# Design review: a nanobody against phage tail protein X

A phenylalanine on a helix, next to a loop rich in charged residues, marked the nanobody's site on phage tail protein X from Fusobacteriales. Nothing was measured at the bench, and all structures and effects on binding were computed.

Target sequence: MAIKSEQLIKTYLTVENDTWDLIAFKIFGDEKYTSHLLKVNPELSRVVFFPANIALIVPEISEDNIGGLPEWITK

Starting nanobody: QVQLVESGGGLVQAGGSLTLSCVASGRALSDYNTGWFRQAPGKEREFVAAISRSGGATNYADSVKGRFTISRDDAKNTVYLQMNSLKPEETAVYYCAASSRYGNIFLAESYDYWGQGTQVTVSS

The predicted pose of the binder on its target:
């Protein structure tokens, strides 16, 4: 899972039948971050359904890269 | 900004079923990730299930997979938790929670809005 420190490379260990968008939802709370995961794990880009125990690199997402909160939430 | 009210709790025998509802007002649940957490006496609040704001992704705690189903009805602005094959250890207060932020769905701290909870008691 992601950690608070931005300097460490983190990994996610897959669960049987994980998909890229489910993993993005689990880690980042939004499936739209699928592209961020694919960018740092290009060798696995063809996987549709993961077996268990595949290690994925979890990218650090800064506030600038998250896409921000919806405007109506930020006050 | 969004208010959440759970209902549907009660007393049920082991092996039975209950459906919990979480009705939202103020804002549309399609703008939020929504989750169910539960807290048994003397224990910390634990993740049960979550549904993404798009409605396209769901995830469950390992202990409830195959028995519980989270769903959302956008017309009623309501999230449901269908609980089948209930076990006594699932006795707890069940909470609905919503998050407008991005973050790890398993952590209660990722959720900004909480209902008051509904008691589920599973007798053996």
């Amino acid at each position: 899972m992601a950690i608070k420190s931005e300097q460490l490379i983190k990994t996610y260990l897959t669960v049987e039948n994980d998909t890229w968008d489910l993993i993005a939802f689990k880690i980042f709370g939004d499936e739209k971050y699928t592209s961020h995961l694919l960018k740092v794990n290009p060798e696995l880009s063809r996987v549709v359904f993961f077996p268990a125990n595949i290690a994925l690199i979890v990218p650090e997402i800064s506030e600038d890269n998250i896409g921000g909160l919806p405007e109506w939430i930020t006050k | 900004q969004v208010q959440l009210v759970e209902s549907g709790g009660g007393l049920v025998q082991a092996g039975g079923s209950l459906t919990l509802s979480c009705v939202a007002s103020g804002r549309a649940l399609s703008d939020y990730n929504t989750g169910w957490f539960r807290q048994a006496p003397g224990k910390e609040r634990e993740f049960v299930a979550a549904i993404s704001r798009s409605g396209g992704a769901t995830n469950y705690a390992d202990s409830v997979k195959g028995r519980f189903t989270i769903s959302r009805d956008d017309a009623k602005n309501t999230v449901y938790l269908q609980m089948n094959s209930l076990k006594p250890e699932e006795t707890a207060v069940y909470y609905c929670a919503a998050s407008s932020r991005y973050g790890n769905i398993f952590l209660a701290e990722s959720y900004d809005y909480w209902g008051q909870g509904t008691q589920v008691t599973v007798s053996s």

Each mutant was built on and compared with the best design so far, called the reference. Numbering runs sequentially along each chain and follows no antibody scheme.

## 1. Ala57→Leu

Ala57 in the binder's CDR2 lay against target Phe25 and Glu31. The computed verdict on leucine was strongly beneficial, and this mutant became the reference. Leucine also reached target Asp21 and Leu22, probably covering the helix better. The pose shifted, with binder Arg53 gaining a hydrogen bond to the target's Gly29 backbone and binder Ser52 losing its bond to Glu31.

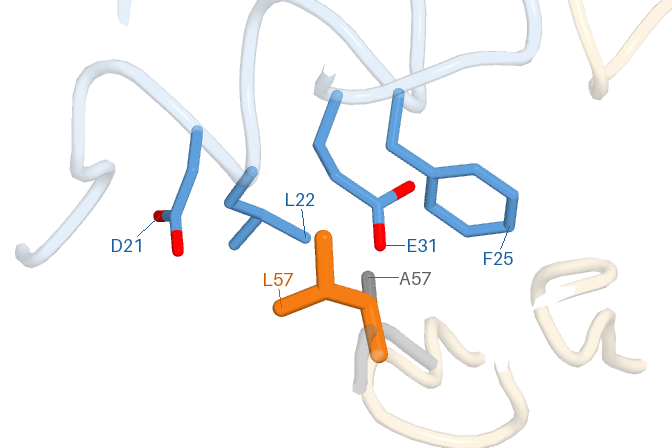
Ala57→Leu, with the old side chain gray, the new one orange, and target Asp21, Leu22, Phe25 and Glu31 blue. The close-ups each come from a single predicted structure, whose polar contacts are dashed; the description keeps to bonds found in a majority of the models.

## 2. Ala28→Thr/Gly103→Ser/Ile105→Leu

Ala28 in CDR1 had no steady partner. In CDR3, Gly103 made backbone hydrogen bonds with target Phe28 and Gly29, while Ile105 bonded likewise with Lys26 and rested on Phe25 and Lys26. Introducing these mutations sharply decreased predicted affinity. No reliable pose emerged, and the loss could not be assigned to any one change.

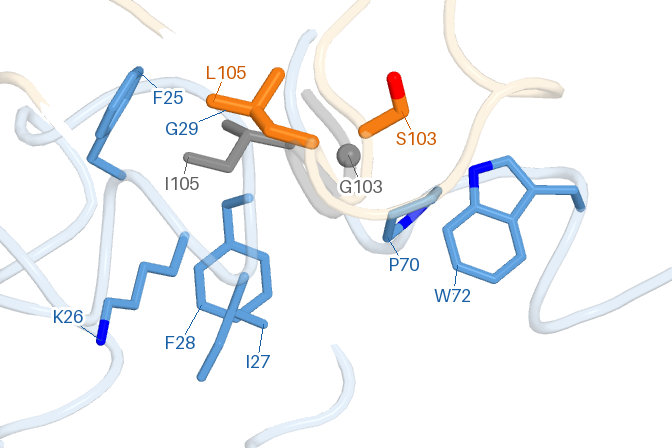
Gly103→Ser/Ile105→Leu near target Phe25, Lys26, Phe28 and Gly29.

## 3. Ser54→Asp/Asn59→Pro/Asn104→Val

In CDR2, Ser54 hydrogen-bonded to target Glu31 and Asn59 touched Lys26, while Asn104 in CDR3 shared a backbone hydrogen bond with target Ile27. In this binder, the combination greatly reduced modelled binding. Pro59 met target Leu22, Phe25 and Lys26, but Val104 only grazed Lys26 and Ile27. The pose moved, and binder Arg53 and Phe106 lost their hold on target Asp30 and Lys26, respectively. Repulsion between Asp54 and the nearby target Glu31 may have contributed.

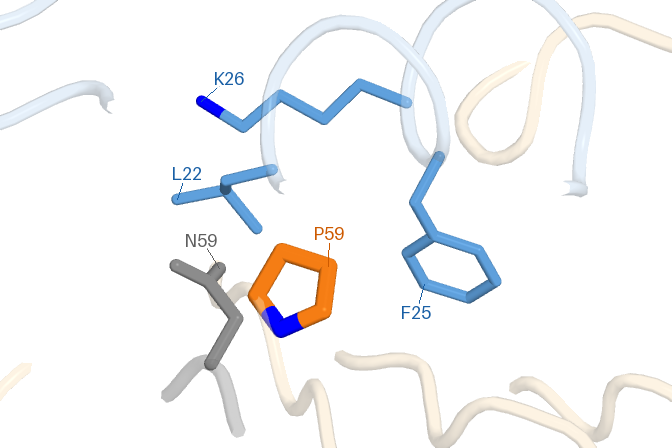
Asn59→Pro beside target Leu22, Phe25 and Lys26.

## 4. Asn104→Pro

Asn104, the backbone partner of target Ile27, was next changed alone. The modelled complex suggested that proline tightened binding, and it was carried forward. Pro104 packed against Ile27 without the hydrogen bond, and binder Phe106 lost contact with target Lys26. The proline ring may have compensated by holding CDR3 in a suitable shape.

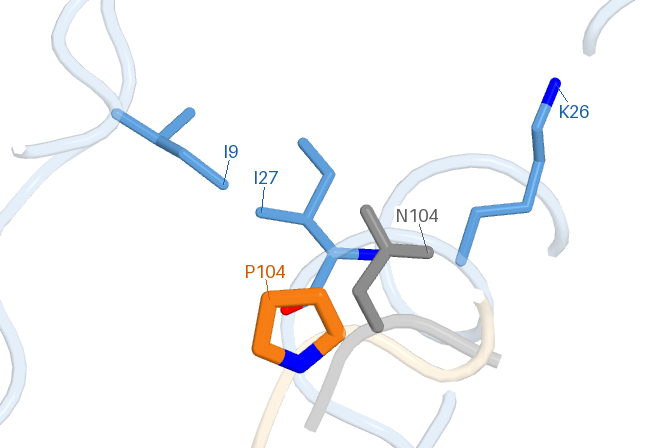
Asn104→Pro with target Ile9, Lys26 and Ile27.

## 5. Gly56→Ser

Gly56 in CDR2 made no lasting contact with the target. The serine mutant was predicted to roughly preserve affinity, so the reference stood. Serine only brushed target Glu31, apparently too lightly to matter.

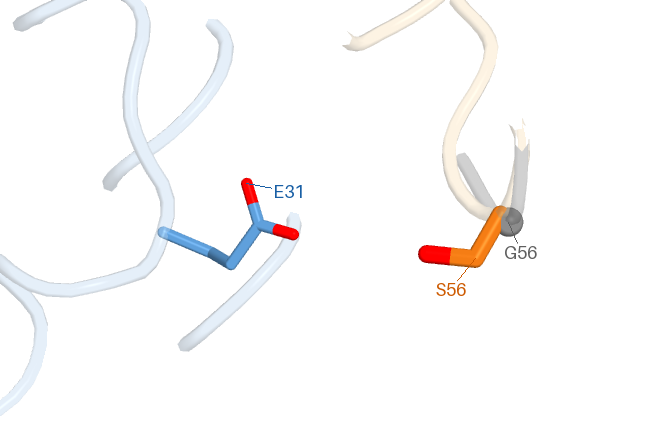
Gly56→Ser near target Glu31.

## 6. Leu57→Ile

Binder Leu57 covered target Asp21, Leu22, Phe25 and Glu31. When introduced here, isoleucine impaired predicted binding. It kept the same partners, and binder Ala50 gained contact with Phe25, so the contacts did not explain the loss. Branching closer to the backbone may have fitted less well.

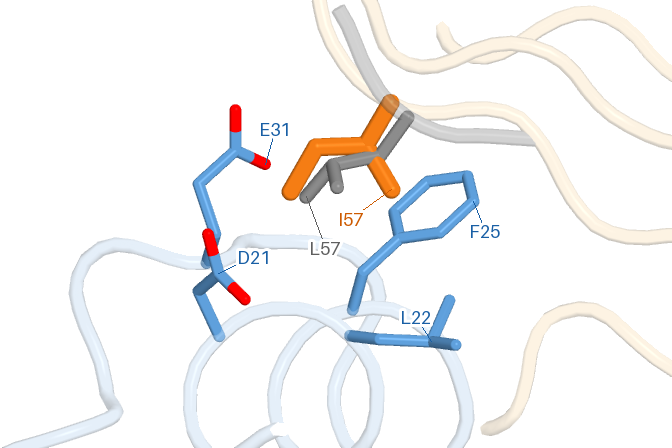
Leu57→Ile against target Asp21, Leu22, Phe25 and Glu31.

## 7. Leu57→Trp

The same leucine, spanning the target helix and Glu31, was replaced by tryptophan. The prediction was strongly detrimental. The partners were again unchanged, which suggested that a bulky, rigid ring could reach this patch without matching its shape.

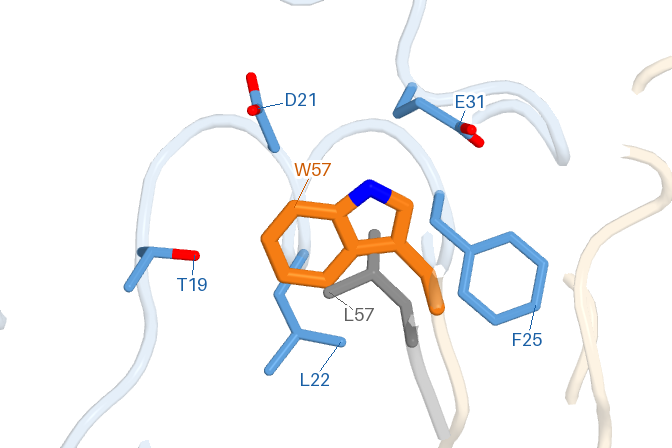
Leu57→Trp with target Thr19, Asp21, Leu22, Phe25 and Glu31.

## 8. Arg53→Asp

Arg53 in CDR2 formed a salt bridge with target Asp30. Introducing aspartate greatly decreased the expected affinity. The binder could not be placed with confidence, plausibly because an attraction had become a repulsion beside target Asp30 and Glu31.

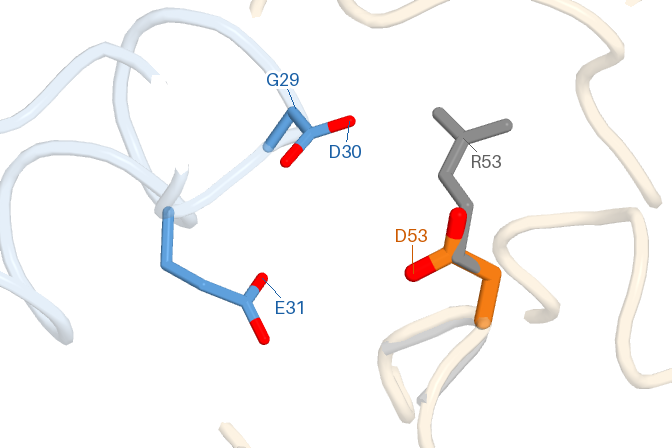
Arg53→Asp laid onto the reference pose, near target Gly29, Asp30 and Glu31.

## 9. Ser52→Asp

Ser52 in CDR2 rested on target Phe25. Aspartate here markedly reduced computed binding. It still touched Phe25 but brought a negative charge close to target Glu31, which lost its hydrogen bond from binder Ser54. Charge repulsion was the likely cause.

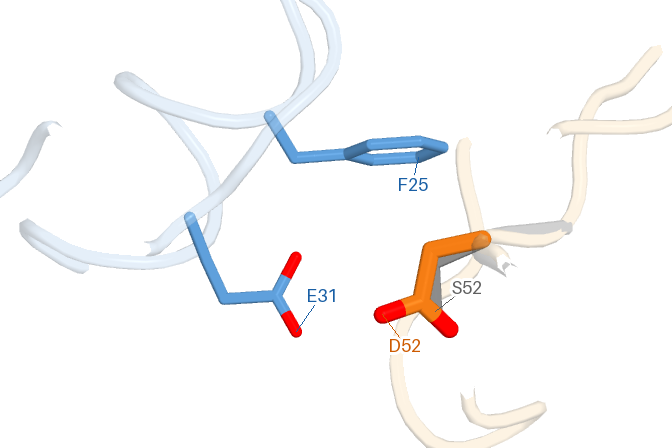
Ser52→Asp beside target Phe25 and Glu31, with the reference laid onto the new pose.

## 10. Thr58→Phe/Gly103→Ser/Ile105→Val

Thr58 in CDR2 skimmed target Leu22 and Phe25. Binder Gly103 bonded to the target backbone at Phe28 and Gly29, and Ile105 did so at Lys26 while packing against Phe25 and Lys26. The model suggested tighter binding for this mutant, which became the reference.

All three new residues kept their predecessors' contacts, while binder Tyr102 gained packing against target Asp30 and binder Phe106 returned to Lys26. CDR3 may have settled more snugly, but no single mutation could be credited.

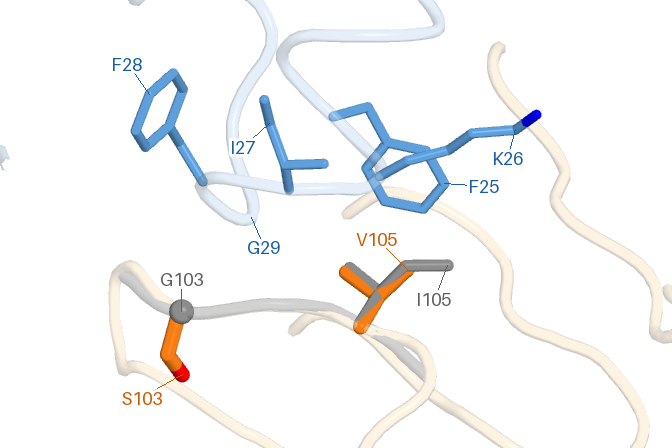
Gly103→Ser/Ile105→Val along target Phe25 to Gly29.

## 11. Ser52→Arg/Pro104→Val/Val105→Thr

Binder Ser52 touched target Phe25, Pro104 lay on target Ile27, and Val105 met target Phe25 and Lys26. The mutant was classed as strongly affinity-lowering in the prediction, and it gave no dependable pose. Crowding at position 52, a looser CDR3 and a polar group beside Phe25 were all possible causes.

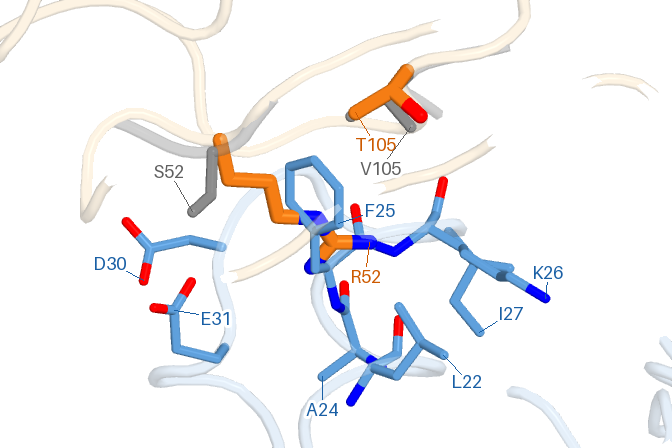
Ser52→Arg/Val105→Thr laid onto the reference pose, near target Phe25, Lys26, Ile27 and Glu31.

## 12. Arg53→Phe

Binder Arg53 paired with target Asp30 and hydrogen-bonded to the Gly29 backbone. Phenylalanine in its place severely impaired modelled binding. The ring lay against Asp30 but made neither polar interaction, so bulk seemed a poor substitute for charge.

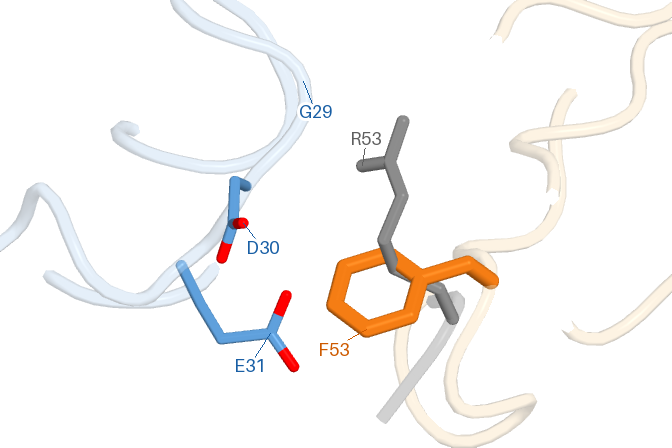
Arg53→Phe beside target Gly29, Asp30 and Glu31.

## 13. Phe106→Ser

Phe106 in CDR3 leaned on target Lys26. The computed effect of serine was essentially inconsequential, and the reference was retained. Ser106 found no steady partner, and binder Pro104 lost its packing against target Ile27, suggesting that neither contact was essential here.

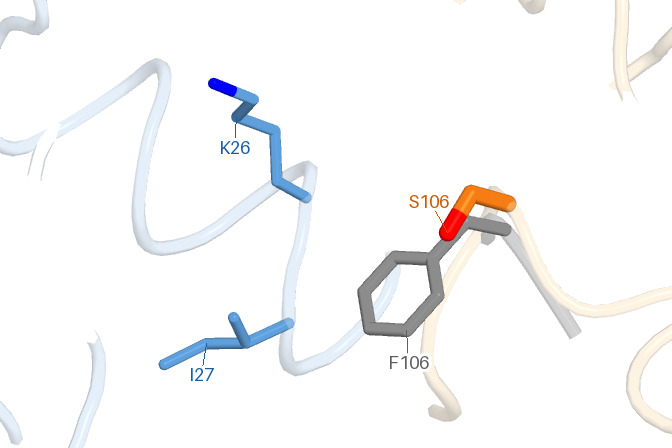
Phe106→Ser near target Lys26 and Ile27.

## 14. Arg53→Gln

Binder Arg53, the partner of target Gly29 and Asp30, was exchanged for neutral glutamine. This decreased predicted affinity by a wide margin. Glutamine made no stable contact, and binder Tyr102 lost its hydrogen bond to target Lys32. Polarity without arginine's charge and reach appeared insufficient.

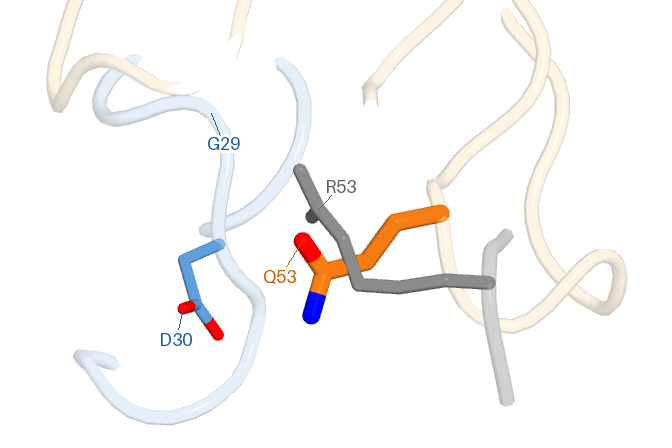
Arg53→Gln with target Gly29 and Asp30.

## 15. Ala50→Trp

Ala50 in CDR2 lay just within reach of target Phe25. In this binder, tryptophan drastically reduced expected binding. The pose became uncertain, perhaps because there was no room for so large a ring.

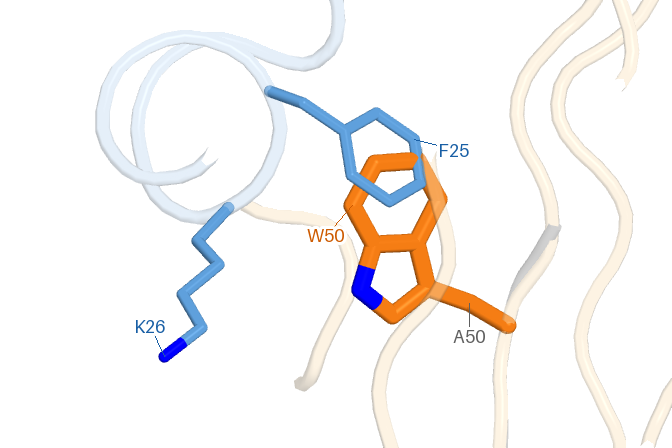
Ala50→Trp laid onto the reference pose, beside target Phe25 and Lys26.

## 16. Leu57→Ala

Binder Leu57, still touching target Asp21, Leu22, Phe25 and Glu31, was reverted to alanine. The modelled complex pointed to much looser binding. Alanine kept only Phe25 and Glu31, and an added contact between binder Tyr102 and target Ile66 did not compensate. This supported the value of reaching Asp21 and Leu22.

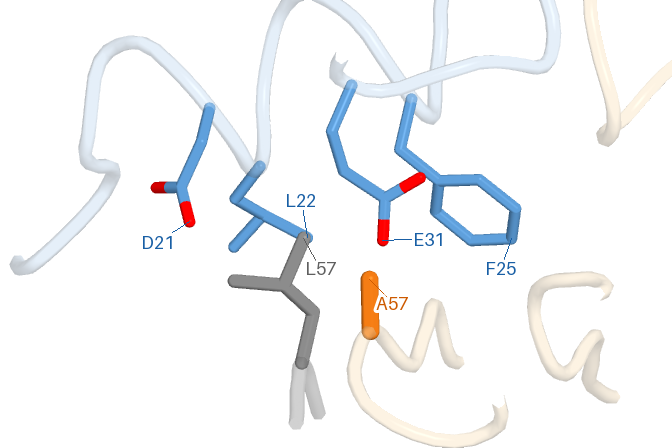
Leu57→Ala with target Asp21, Leu22, Phe25 and Glu31.

## 17. Leu57→His

Histidine replaced binder Leu57 on the same patch around target Phe25. The mutation was predicted to be affinity-lowering. Histidine kept leucine's partners and added a hydrogen bond to target Asp21, which may not have repaid the cost of burying a polar ring.

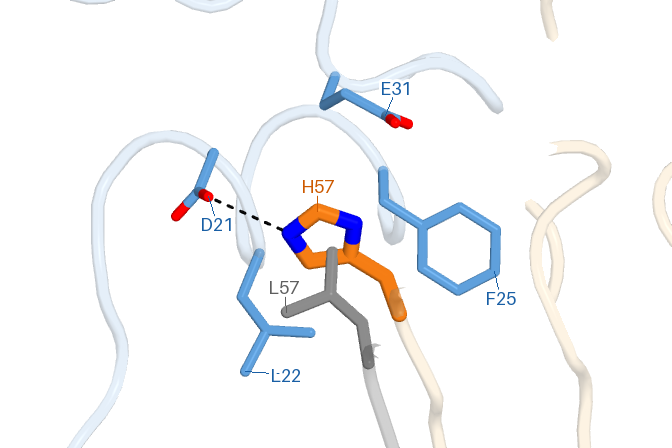
Leu57→His against target Asp21, Leu22, Phe25 and Glu31.

## What the predictions favored

The best design was mutant 10, carrying Ala57→Leu/Thr58→Phe/Gly103→Ser/Asn104→Pro/Ile105→Val. It was predicted to bind far better than the starting nanobody, through a confidently modelled interface.

Final sequence: QVQLVESGGGLVQAGGSLTLSCVASGRALSDYNTGWFRQAPGKEREFVAAISRSGGLFNYADSVKGRFTISRDDAKNTVYLQMNSLKPEETAVYYCAASSRYSPVFLAESYDYWGQGTQVTVSS

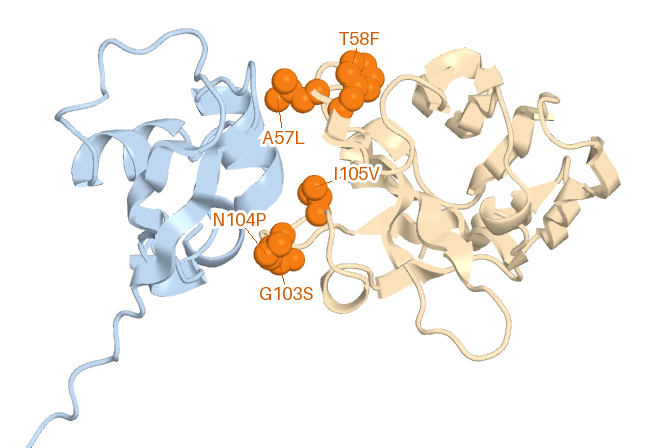
The final complex, with the target pale blue, the binder pale orange and the mutated side chains as orange spheres.

In CDR2, the predictions favored leucine at 57 across target Asp21, Leu22, Phe25 and Glu31. Isoleucine and histidine fared worse there, and alanine and tryptophan far worse. Arginine at 53, engaging target Gly29 and Asp30, far outperformed acidic, aromatic and neutral polar replacements. Serines remained at 52, against target Phe25, and at 54, bonded to Glu31.

In CDR3, the favored design had proline at 104, flanked by Ser103 and Val105, whose backbones bonded to target Phe28, Gly29 and Lys26. Those two residues were favored only as a set with Phe58. Binder Asn33 and Tyr102 also held the target loop but were never varied, while positions 56 and 106 tolerated serine.

The predictions argued against acidic side chains near target Asp30 and Glu31, tryptophan at binder positions 50 and 57, and giving up Arg53.